The target is a MIP18 family-like domain-containing protein from Secundilactobacillus, or possibly one domain of it: MTDETLLKAIQDQLQTVYEPQLMVDVYNLGLIYDITVAAGHCYITMTLPSMGCGCVPQVTDNVQQVCNQVDGISQTTVAVVWQPAWTPAKMNRIARITMQTNRG

The starting design is an 82-residue, three-helix minibinder: GSSKKYEEYDKLFEKAEGTELEKEYNRLLLEIWERSVKRAEKIRKENPGDEKEARRIVKREVIPELRKDFRNELEKLLKKLQ

Folding the sequences together gives this model.
């Protein structure tokens, strides 16, 4: 399996993990700063919105779990960083539209 | 229903990409975010030692207003593009 194929599969899995305050997935929110795969190990560098700090273990555990489901990944390490700080400008178009149409 | 609205908004967003309208929209979103962060911080300070209660109040009072303000700014942008 090529690195591009693994990366795409990881990105798809990340779209199933929701940030609980904004109710948009961590990938489309722009919370994922880096994805690196080496020897079957997935390394995720990510952040969270500053207001959501009470949910860090829940979100990071979910990220680890979904990335481990990808064929060719045996373990995942999630590192949370706070610089650069997340801002709404990091949301892609899907996230911005989702904010408009979500109930809630 | 929802998918038709997504397609309509997606086309309008494409028109705004790279424009001064998009830049101003992003600036306003940052202002809304910063105000919401300050409100959340105040709630935490007013509930020392009770993170669960502070989080509940933020979810109830700050997040709905944040989402409403984000929605209003998106609607204003899209109206300017029509």
């Amino acid at each position: 399996m090529t690195d591009e194929t693994l990366l795409k599969a990881i990105q798809d899995q990340l779209q199933t993990v929701y940030e609980p305050q904004l109710m948009v997935d961590v990938y489309n929110l722009g919370l994922i700063y880096d994805i690196t795969v080496a020897a079957g190990h997935c390394y995720i560098t990510m952040t969270l919105p500053s207001m959501g700090c009470g949910c860090v273990p829940q979100v990071t555990d979910n990220v680890q779990q979904v990335c481990n489901q990808v064929d060719g990944i045996s373990q995942t390490t999630v590192a949370v960083v706070w610089q650069p700080a997340w801002t709404p400008a990091k949301m892609n178009r899907i996230a911005r539209i989702t904010m408009q149409t979500n109930r809630g | 229903g929802s998918s038709k609205k997504y397609e309509e908004y997606d086309k309008l967003f494409e028109k705004a990409e790279g424009t001064e309208l998009e830049k101003e929209y992003n600036r306003l979103l940052l202002e809304i975010w910063e105000r919401s962060v300050k409100r959340a911080e105040k709630i935490r300070k007013e509930n020392p030692g009770d993170e669960k209660e502070a989080r509940r109040i933020v979810k109830r009072e700050v997040i709905p207003e944040l989402r409403k303000d984000f929605r209003n700014e998106l609607e204003k942008l899209l109206k300017k593009l029509q």

The site runs from a helical stretch of the target, including P88, R93, R96, I97 and Q100, to loops carrying Q21, L22 and P49 through G54. The binder's first helix meets the helical stretch, while the other two span both regions.

Structures and outcomes here are computed predictions, plausible but untested by measurement. Every swap is in the binder, and each trial is compared with the parent sequence, the best design so far.

## Trial 1: The first helix and position 59

Y6 touches target I97 and hydrogen-bonds to T98, D10 forms a salt bridge with R93, and K59 grazes P20. Does Y6W + D10E + K59V cost us any binding?

Yes, a great deal in the prediction, which finds no reliable complex. A larger ring and longer acid may fit the target helix poorly, but the swaps cannot be judged separately.

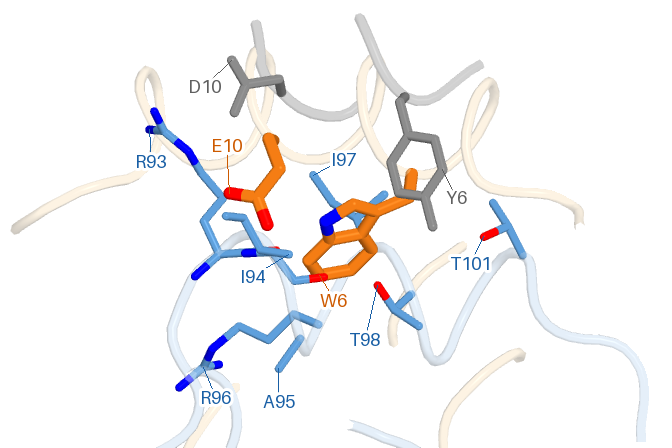
Y6W and D10E overlaid on the parent's pose near target R93, I97 and T98, with old side chains gray, new ones orange and target residues blue. These views use one predicted model apiece and draw its polar contacts as dashes; the text goes by what most predictions agree on, which may be fewer bonds.

## Trial 2: Rings in the third helix

A54 has no steady partner, and I63 touches target Q21 and M51. True or false: A54F + I63W changes binding very little?

False; predicted binding improves. F54 reaches target G52, while W63 adds L22, P49 and a hydrogen bond to M51's backbone. Fuller coverage of the loops seems to outweigh hydrogen bonds lost elsewhere. Both swaps join the parent sequence.

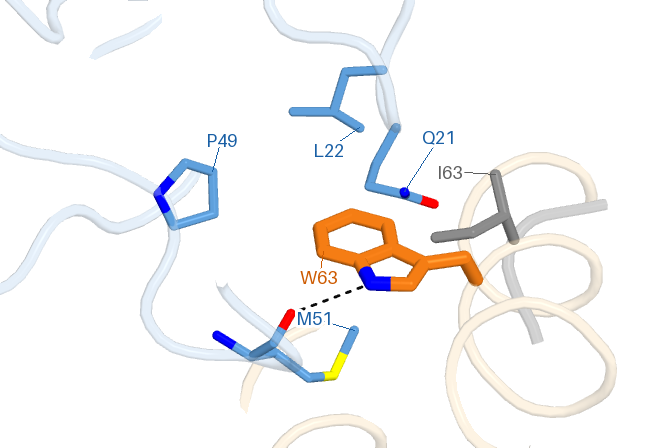
I63W beside target Q21, L22, P49 and M51.

## Trial 3: Along the third helix

V58 touches target M51, W63 spans the loops, and R71 lies against M99 and Q100. Would V58F + W63H + R71V leave binding unaffected?

No, it is expected to drop sharply. F58 adds target Q21 and V71 keeps both partners, but H63 retains only L22. The smaller, more polar ring is the likeliest weakness.

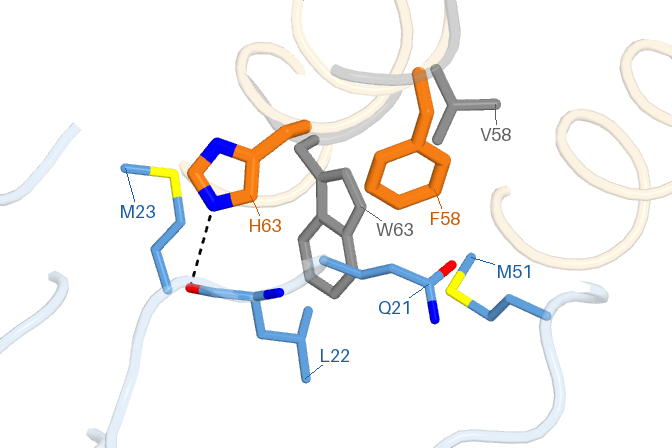
W63H and V58F near target Q21, L22 and M51, with the parent overlaid on the new pose.

## Trial 4: Facing the target helix

Y6 rests on target I97, D10 pairs with R93, and R71 meets M99 and Q100. Is there a price for Y6V + D10L + R71Q?

Yes, a large predicted loss, with the binder docking differently. V6 only grazes target R96, and L10 and Q71 find no steady partners. Removing a ring and a salt bridge together may leave this end poorly anchored.

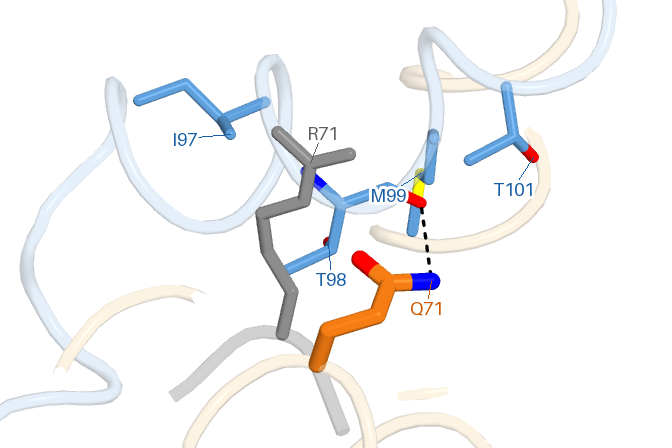
R71Q near target I97, T98 and M99, with the parent overlaid on the new pose.

## Trial 5: The central tryptophan

E14 brushes target R93, while W33 touches P49, M51, W86, T87 and P88. True or false: E14Q + W33I makes little difference?

False; modelled binding deteriorates badly, and no dependable pose emerges. Isoleucine probably cannot bridge two target segments as tryptophan's broad ring does, though E14Q may contribute.

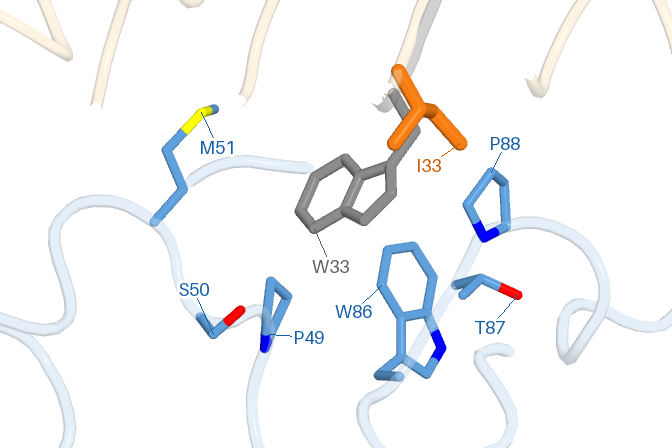
W33I overlaid on the parent's pose near target P49, M51, W86 and P88.

## Trial 6: Across two helices

L29 touches target P88, V62 touches M51, and R71 meets M99 and Q100. Would binding be unaffected by L29A + V62D + R71T?

Yes, essentially, as computed. A29 still reaches target P88, D62 grazes Q21, and position 71 makes a backbone hydrogen bond with Q100. A new salt bridge from binder E22 to target R96 may offset lost packing on M51. The parent stays.

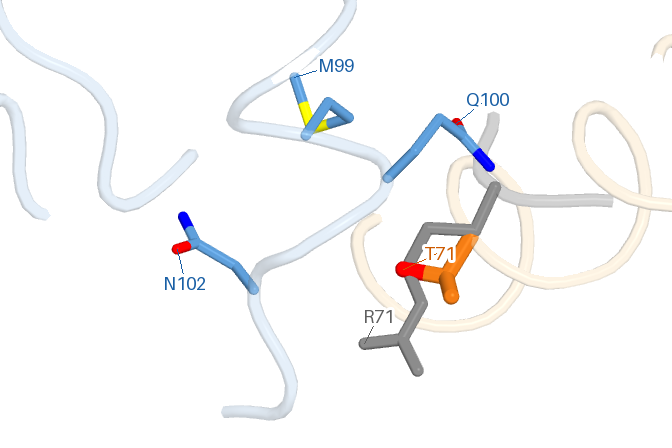
R71T beside target M99, Q100 and N102.

## Trial 7: The second helix

N26 hydrogen-bonds to target R96, and L30 leans on T87. Does N26H + L30Q cost us anything?

No, predicted binding holds, though the parent is not replaced. H26 only skims target R96, and Q30 skims T87 and P88, suggesting that neither original contact is essential.

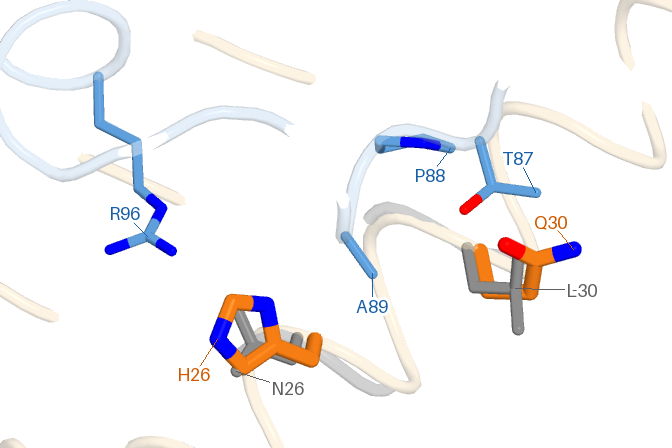
L30Q and N26H near target T87, P88 and R96.

## Trial 8: The middle of the third helix

V62 touches target M51, R67 hydrogen-bonds to Q21's backbone, and F70 contacts L22, P88 and M99. True or false: V62R + R67S + F70L hardly matters?

False; the prediction is far worse, without a trustworthy complex. Arginine may crowd target M51, and serine is probably too short to replace binder R67's hydrogen bond.

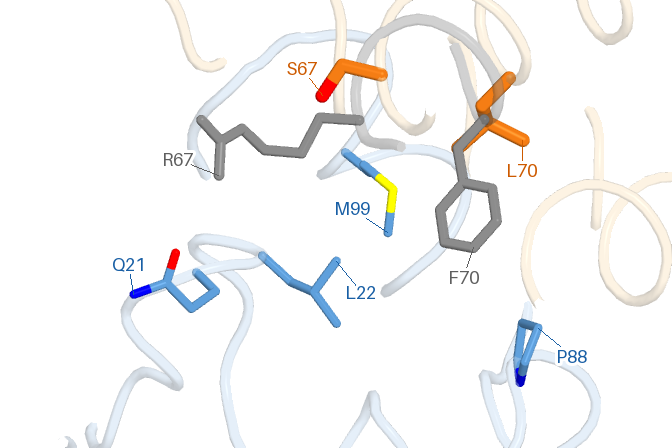
F70L and R67S overlaid on the parent's pose near target Q21, L22, P88 and M99.

## Trial 9: Around target Q21 and L22

K59 brushes target Q21, W63 covers the loops, and F70 touches L22, P88 and M99. Is it true that K59S + W63F + F70L leaves binding unchanged?

No, it is predicted to rise. S59 hydrogen-bonds to target Q21, F63 keeps Q21, L22 and M51, and L70 keeps P88 and M99. Binder W33 and R44 gain hydrogen bonds to the backbones of target W86 and G52, so smaller side chains may let the binder settle better. F70L alone is therefore unlikely to explain trial 8. All three swaps carry forward.

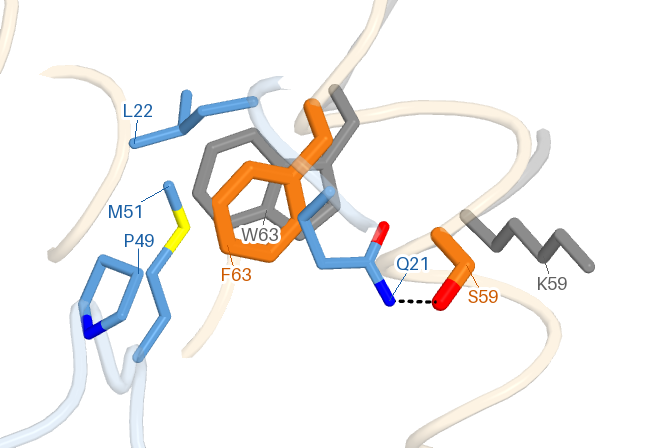
W63F and K59S beside target Q21, L22 and M51.

## Trial 10: Three aromatic residues

Y6 touches target I97, F13 touches R93 and R96, and F54 covers G52 and C53. Do we lose binding with Y6F + F13L + F54V?

No, the model shows a gain. F6 contacts target I94 as well as I97, L13 meets R93 and I97, and V54 only grazes C53. Better greasy packing around the two isoleucines is a plausible reason. This becomes the parent sequence.

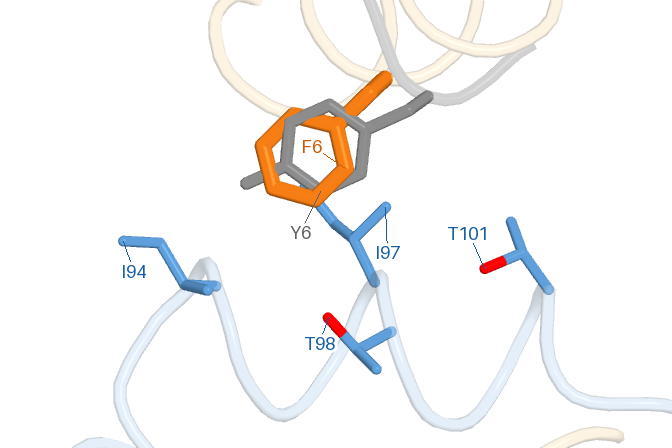
Y6F beside target I94, I97 and T98.

## Trial 11: Smaller side chains

Y25 lies against target R96, L29 against P88, and F63 against Q21, L22 and M51. True or false: Y25T + L29V + F63V has little effect?

False; predicted binding falls steeply, leaving no convincing pose. Position 29 accepted alanine earlier, so the two lost rings are stronger suspects, although all three branched replacements also suit helices less well.

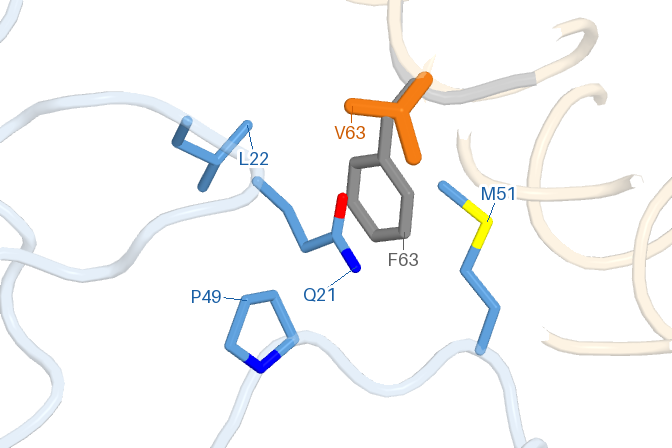
F63V overlaid on the parent's pose near target Q21, L22 and M51.

## Trial 12: Beside the glycine-rich loop

L30 touches target T87, R44 hydrogen-bonds to G52's backbone, and R55 contacts C53. Would L30V + R44M + R55Y leave binding where it is?

Yes, about level in the model. V30 loosens its contact, M44 covers target G52 and C53, and Y55 hydrogen-bonds to Q21 and touches V56. Gains seem to balance losses, and the parent stands.

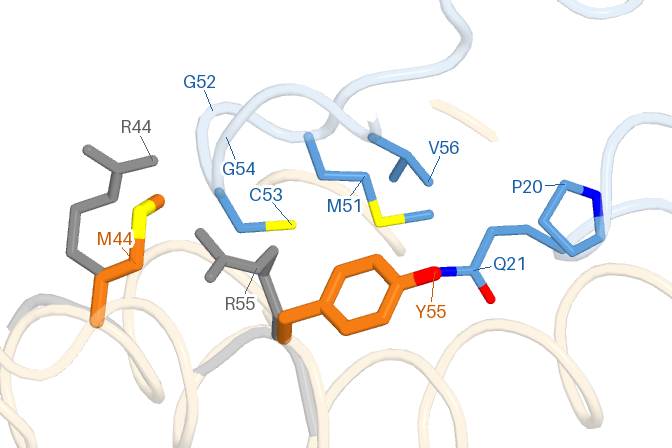
R55Y and R44M near target Q21, G52, C53 and V56.

## Trial 13: Changes in polarity

F6 touches target I94 and I97, E14 touches R93, and F63 meets Q21, L22 and M51. Does F6H + E14L + F63Y weaken binding?

No, it is expected to hold, without displacing the parent. H6 trades target I94 for a hydrogen bond to T101, while L14 and Y63 keep the same partners. The ring at 63 apparently has room for a hydroxyl.

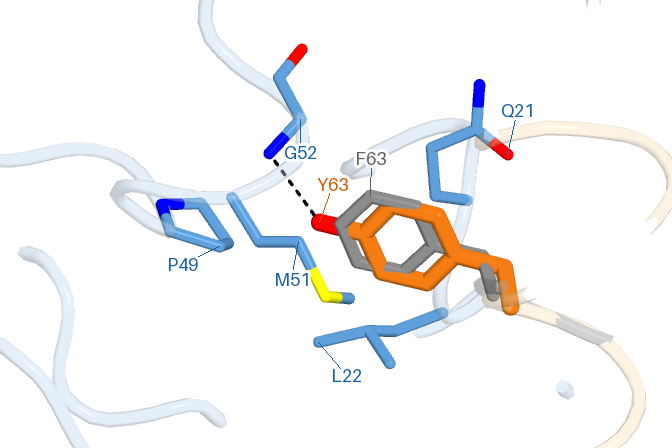
F63Y beside target Q21, L22 and M51.

## Trial 14: One swap per helix

Y9 touches target I97, R44 hydrogen-bonds to G52, and L74 contacts R96 and Q100. True or false: Y9F + R44E + L74G changes little?

False; computed binding declines. F9 adds target Q100 and T101, but E44 loses the hydrogen bond and G74 scarcely reaches Q100. Since R44M was tolerated, glycine's lost packing and helix-loosening tendency may matter more, though the charge reversal could also hurt.

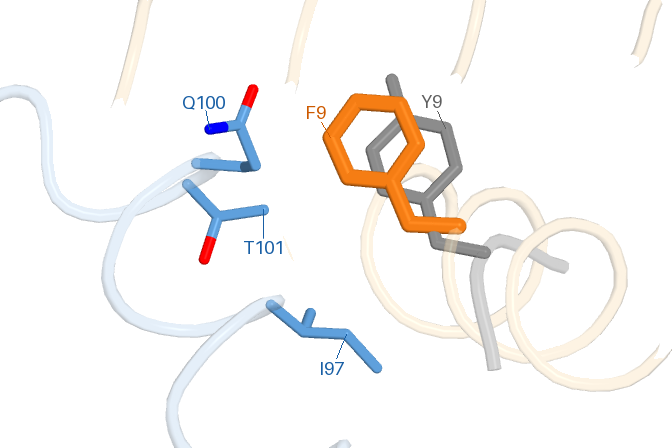
Y9F beside target I97, Q100 and T101.

## Trial 15: Near target R93 and Q100

D10 pairs with target R93, R71 touches M99 and Q100, and L74 touches R96 and Q100. Is binding indifferent to D10G + R71M + L74I?

No, the predicted drop is large, and the binder's placement becomes uncertain. Glycine removes the salt bridge and may destabilize the first helix, but no swap is isolated.

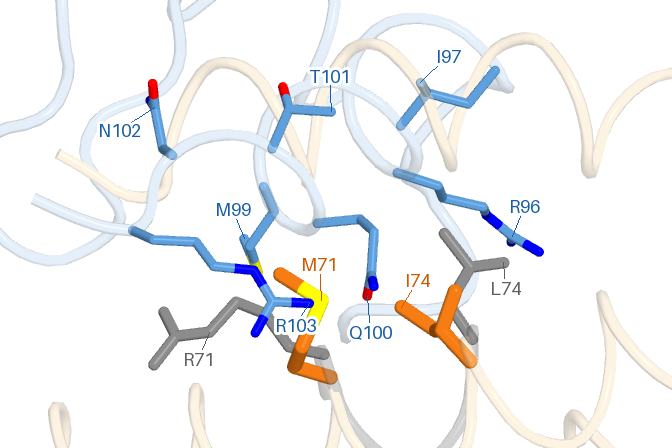
R71M and L74I overlaid on the parent's pose near target R96, M99 and Q100.

## Trial 16: The first two helices

E14 touches target R93, Y25 touches R96, and A40 sits against M51. Does E14Q + Y25E + A40V carry a cost?

Yes, a heavy one in the model, which adopts a different pose. Q14 and E25 lack steady partners, and V40 meets target L22 and M23 instead. An acid may be no substitute for a ring against target R96, and valine may crowd M51.

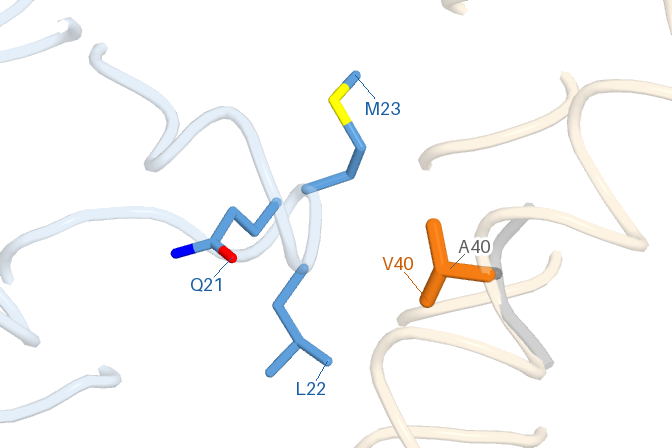
A40V near target Q21, L22 and M23, with the parent overlaid on the new pose.

## Trial 17: Polar rings

F6 touches target I94 and I97, D10 pairs with R93, and E75 brushes Q100 and R103. True or false: F6H + D10Y + E75Y changes binding very little?

True, as predicted, so the parent remains. H6 keeps target I97, and Y75 only skims Q100. Y10 hydrogen-bonds to target R93 and lies against it and I97, apparently making up for the salt bridge.

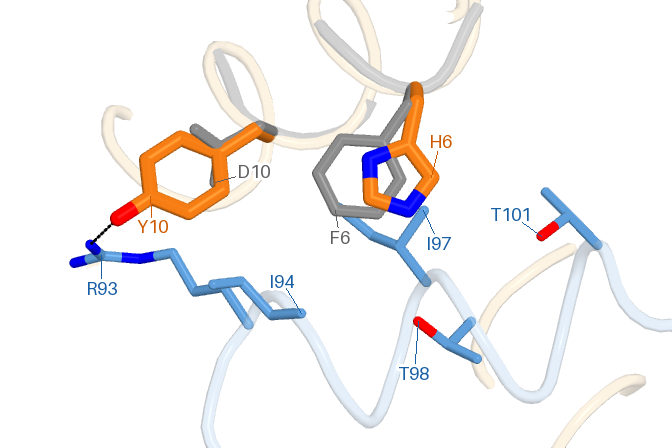
F6H and D10Y near target R93, I94 and I97.

## Trial 18: Earlier residues revisited

L13 touches target R93 and I97, V54 grazes C53, and F63 contacts Q21, L22 and M51. Would L13F + V54F + F63I leave binding intact?

No, it is expected to fall a long way. F13 returns to target R93 and R96 and F54 to G52, while I63 misses M51. Both phenylalanines served in earlier parents, which points toward the missing ring at 63.

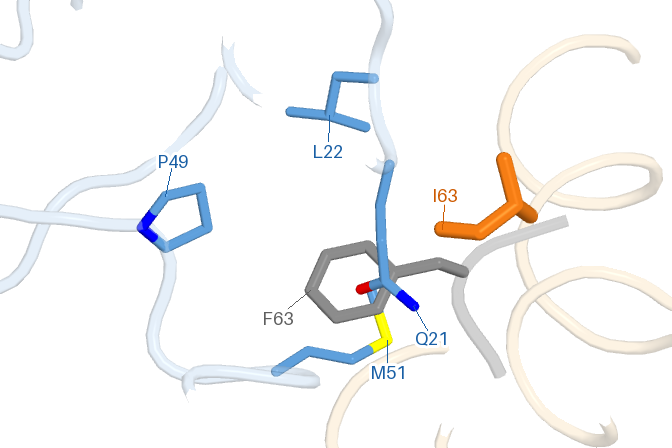
F63I beside target Q21, L22 and M51.

## Trial 19: Around target P88

N26 hydrogen-bonds to target R96, L29 touches P88, and W33 spans P49, M51 and W86 through P88. Do we give up binding with N26D + L29W + W33Y?

Yes, the predicted loss is large, and the pose shifts. D26 moves to target P88, W29 takes over W86 and P88, and Y33 turns to hydrogen-bond with E19 and Q21. These contacts seem to come at the expense of the original fit, including the first helix's hold on target I94 and I97.

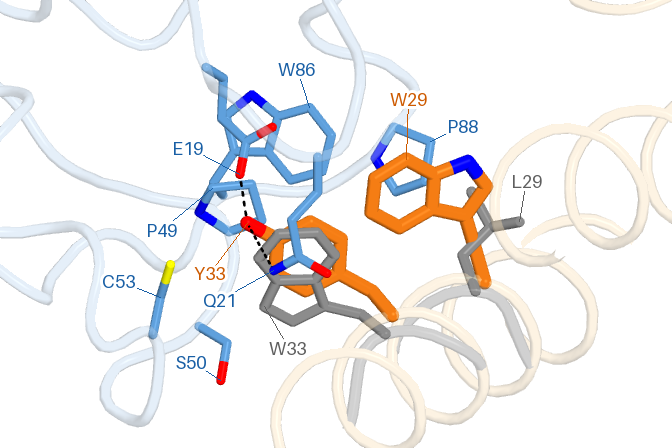
W33Y and L29W near target E19, Q21, W86 and P88, with the parent overlaid on the new pose.

## What this target wants

The best design comes from trial 10 and carries Y6F + F13L + A54V + K59S + I63F + F70L. It is predicted to bind far better than the start, with a confidently modelled interface.

Its sequence is: GSSKKFEEYDKLLEKAEGTELEKEYNRLLLEIWERSVKRAEKIRKENPGDEKEVRRIVSREVFPELRKDLRNELEKLLKKLQ

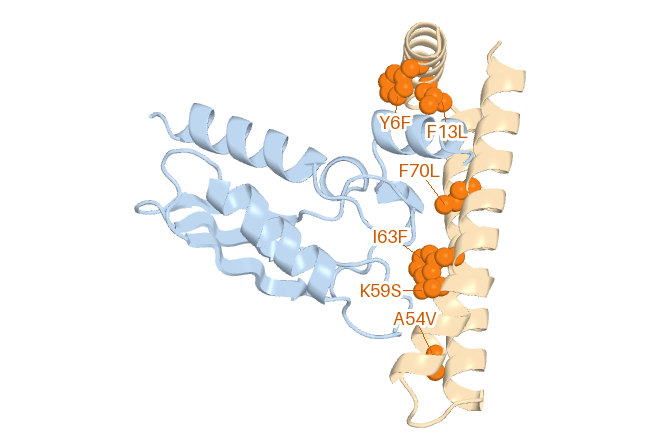
The final complex, with the target pale blue, the binder pale orange and side chains changed from the start shown as orange spheres.

Every trial combines swaps, so preferences at single positions are inferences. The predictions favor two aromatic anchors on the binder: tryptophan at 33, bridging target P49, M51 and W86 through P88, and phenylalanine, tyrosine or tryptophan at 63, covering Q21, L22 and M51.

Along the target helix, they favor binder F6 and L13 around target I97, an aspartate or tyrosine at 10 engaging R93, and Y25 and L74 against R96. Near the target loops, the best design keeps a small A40 beside M51 and uses S59 and R67 to hydrogen-bond with Q21. Binder positions 26, 30 and 55 look more forgiving.

The predictions argue against replacing W33 or Y25, putting histidine or an aliphatic residue at 63, or introducing glycine into the contacting helices. Extra bulk is no guarantee either: the favored design pairs its two anchors with modest side chains that appear to let all three helices sit against the target together.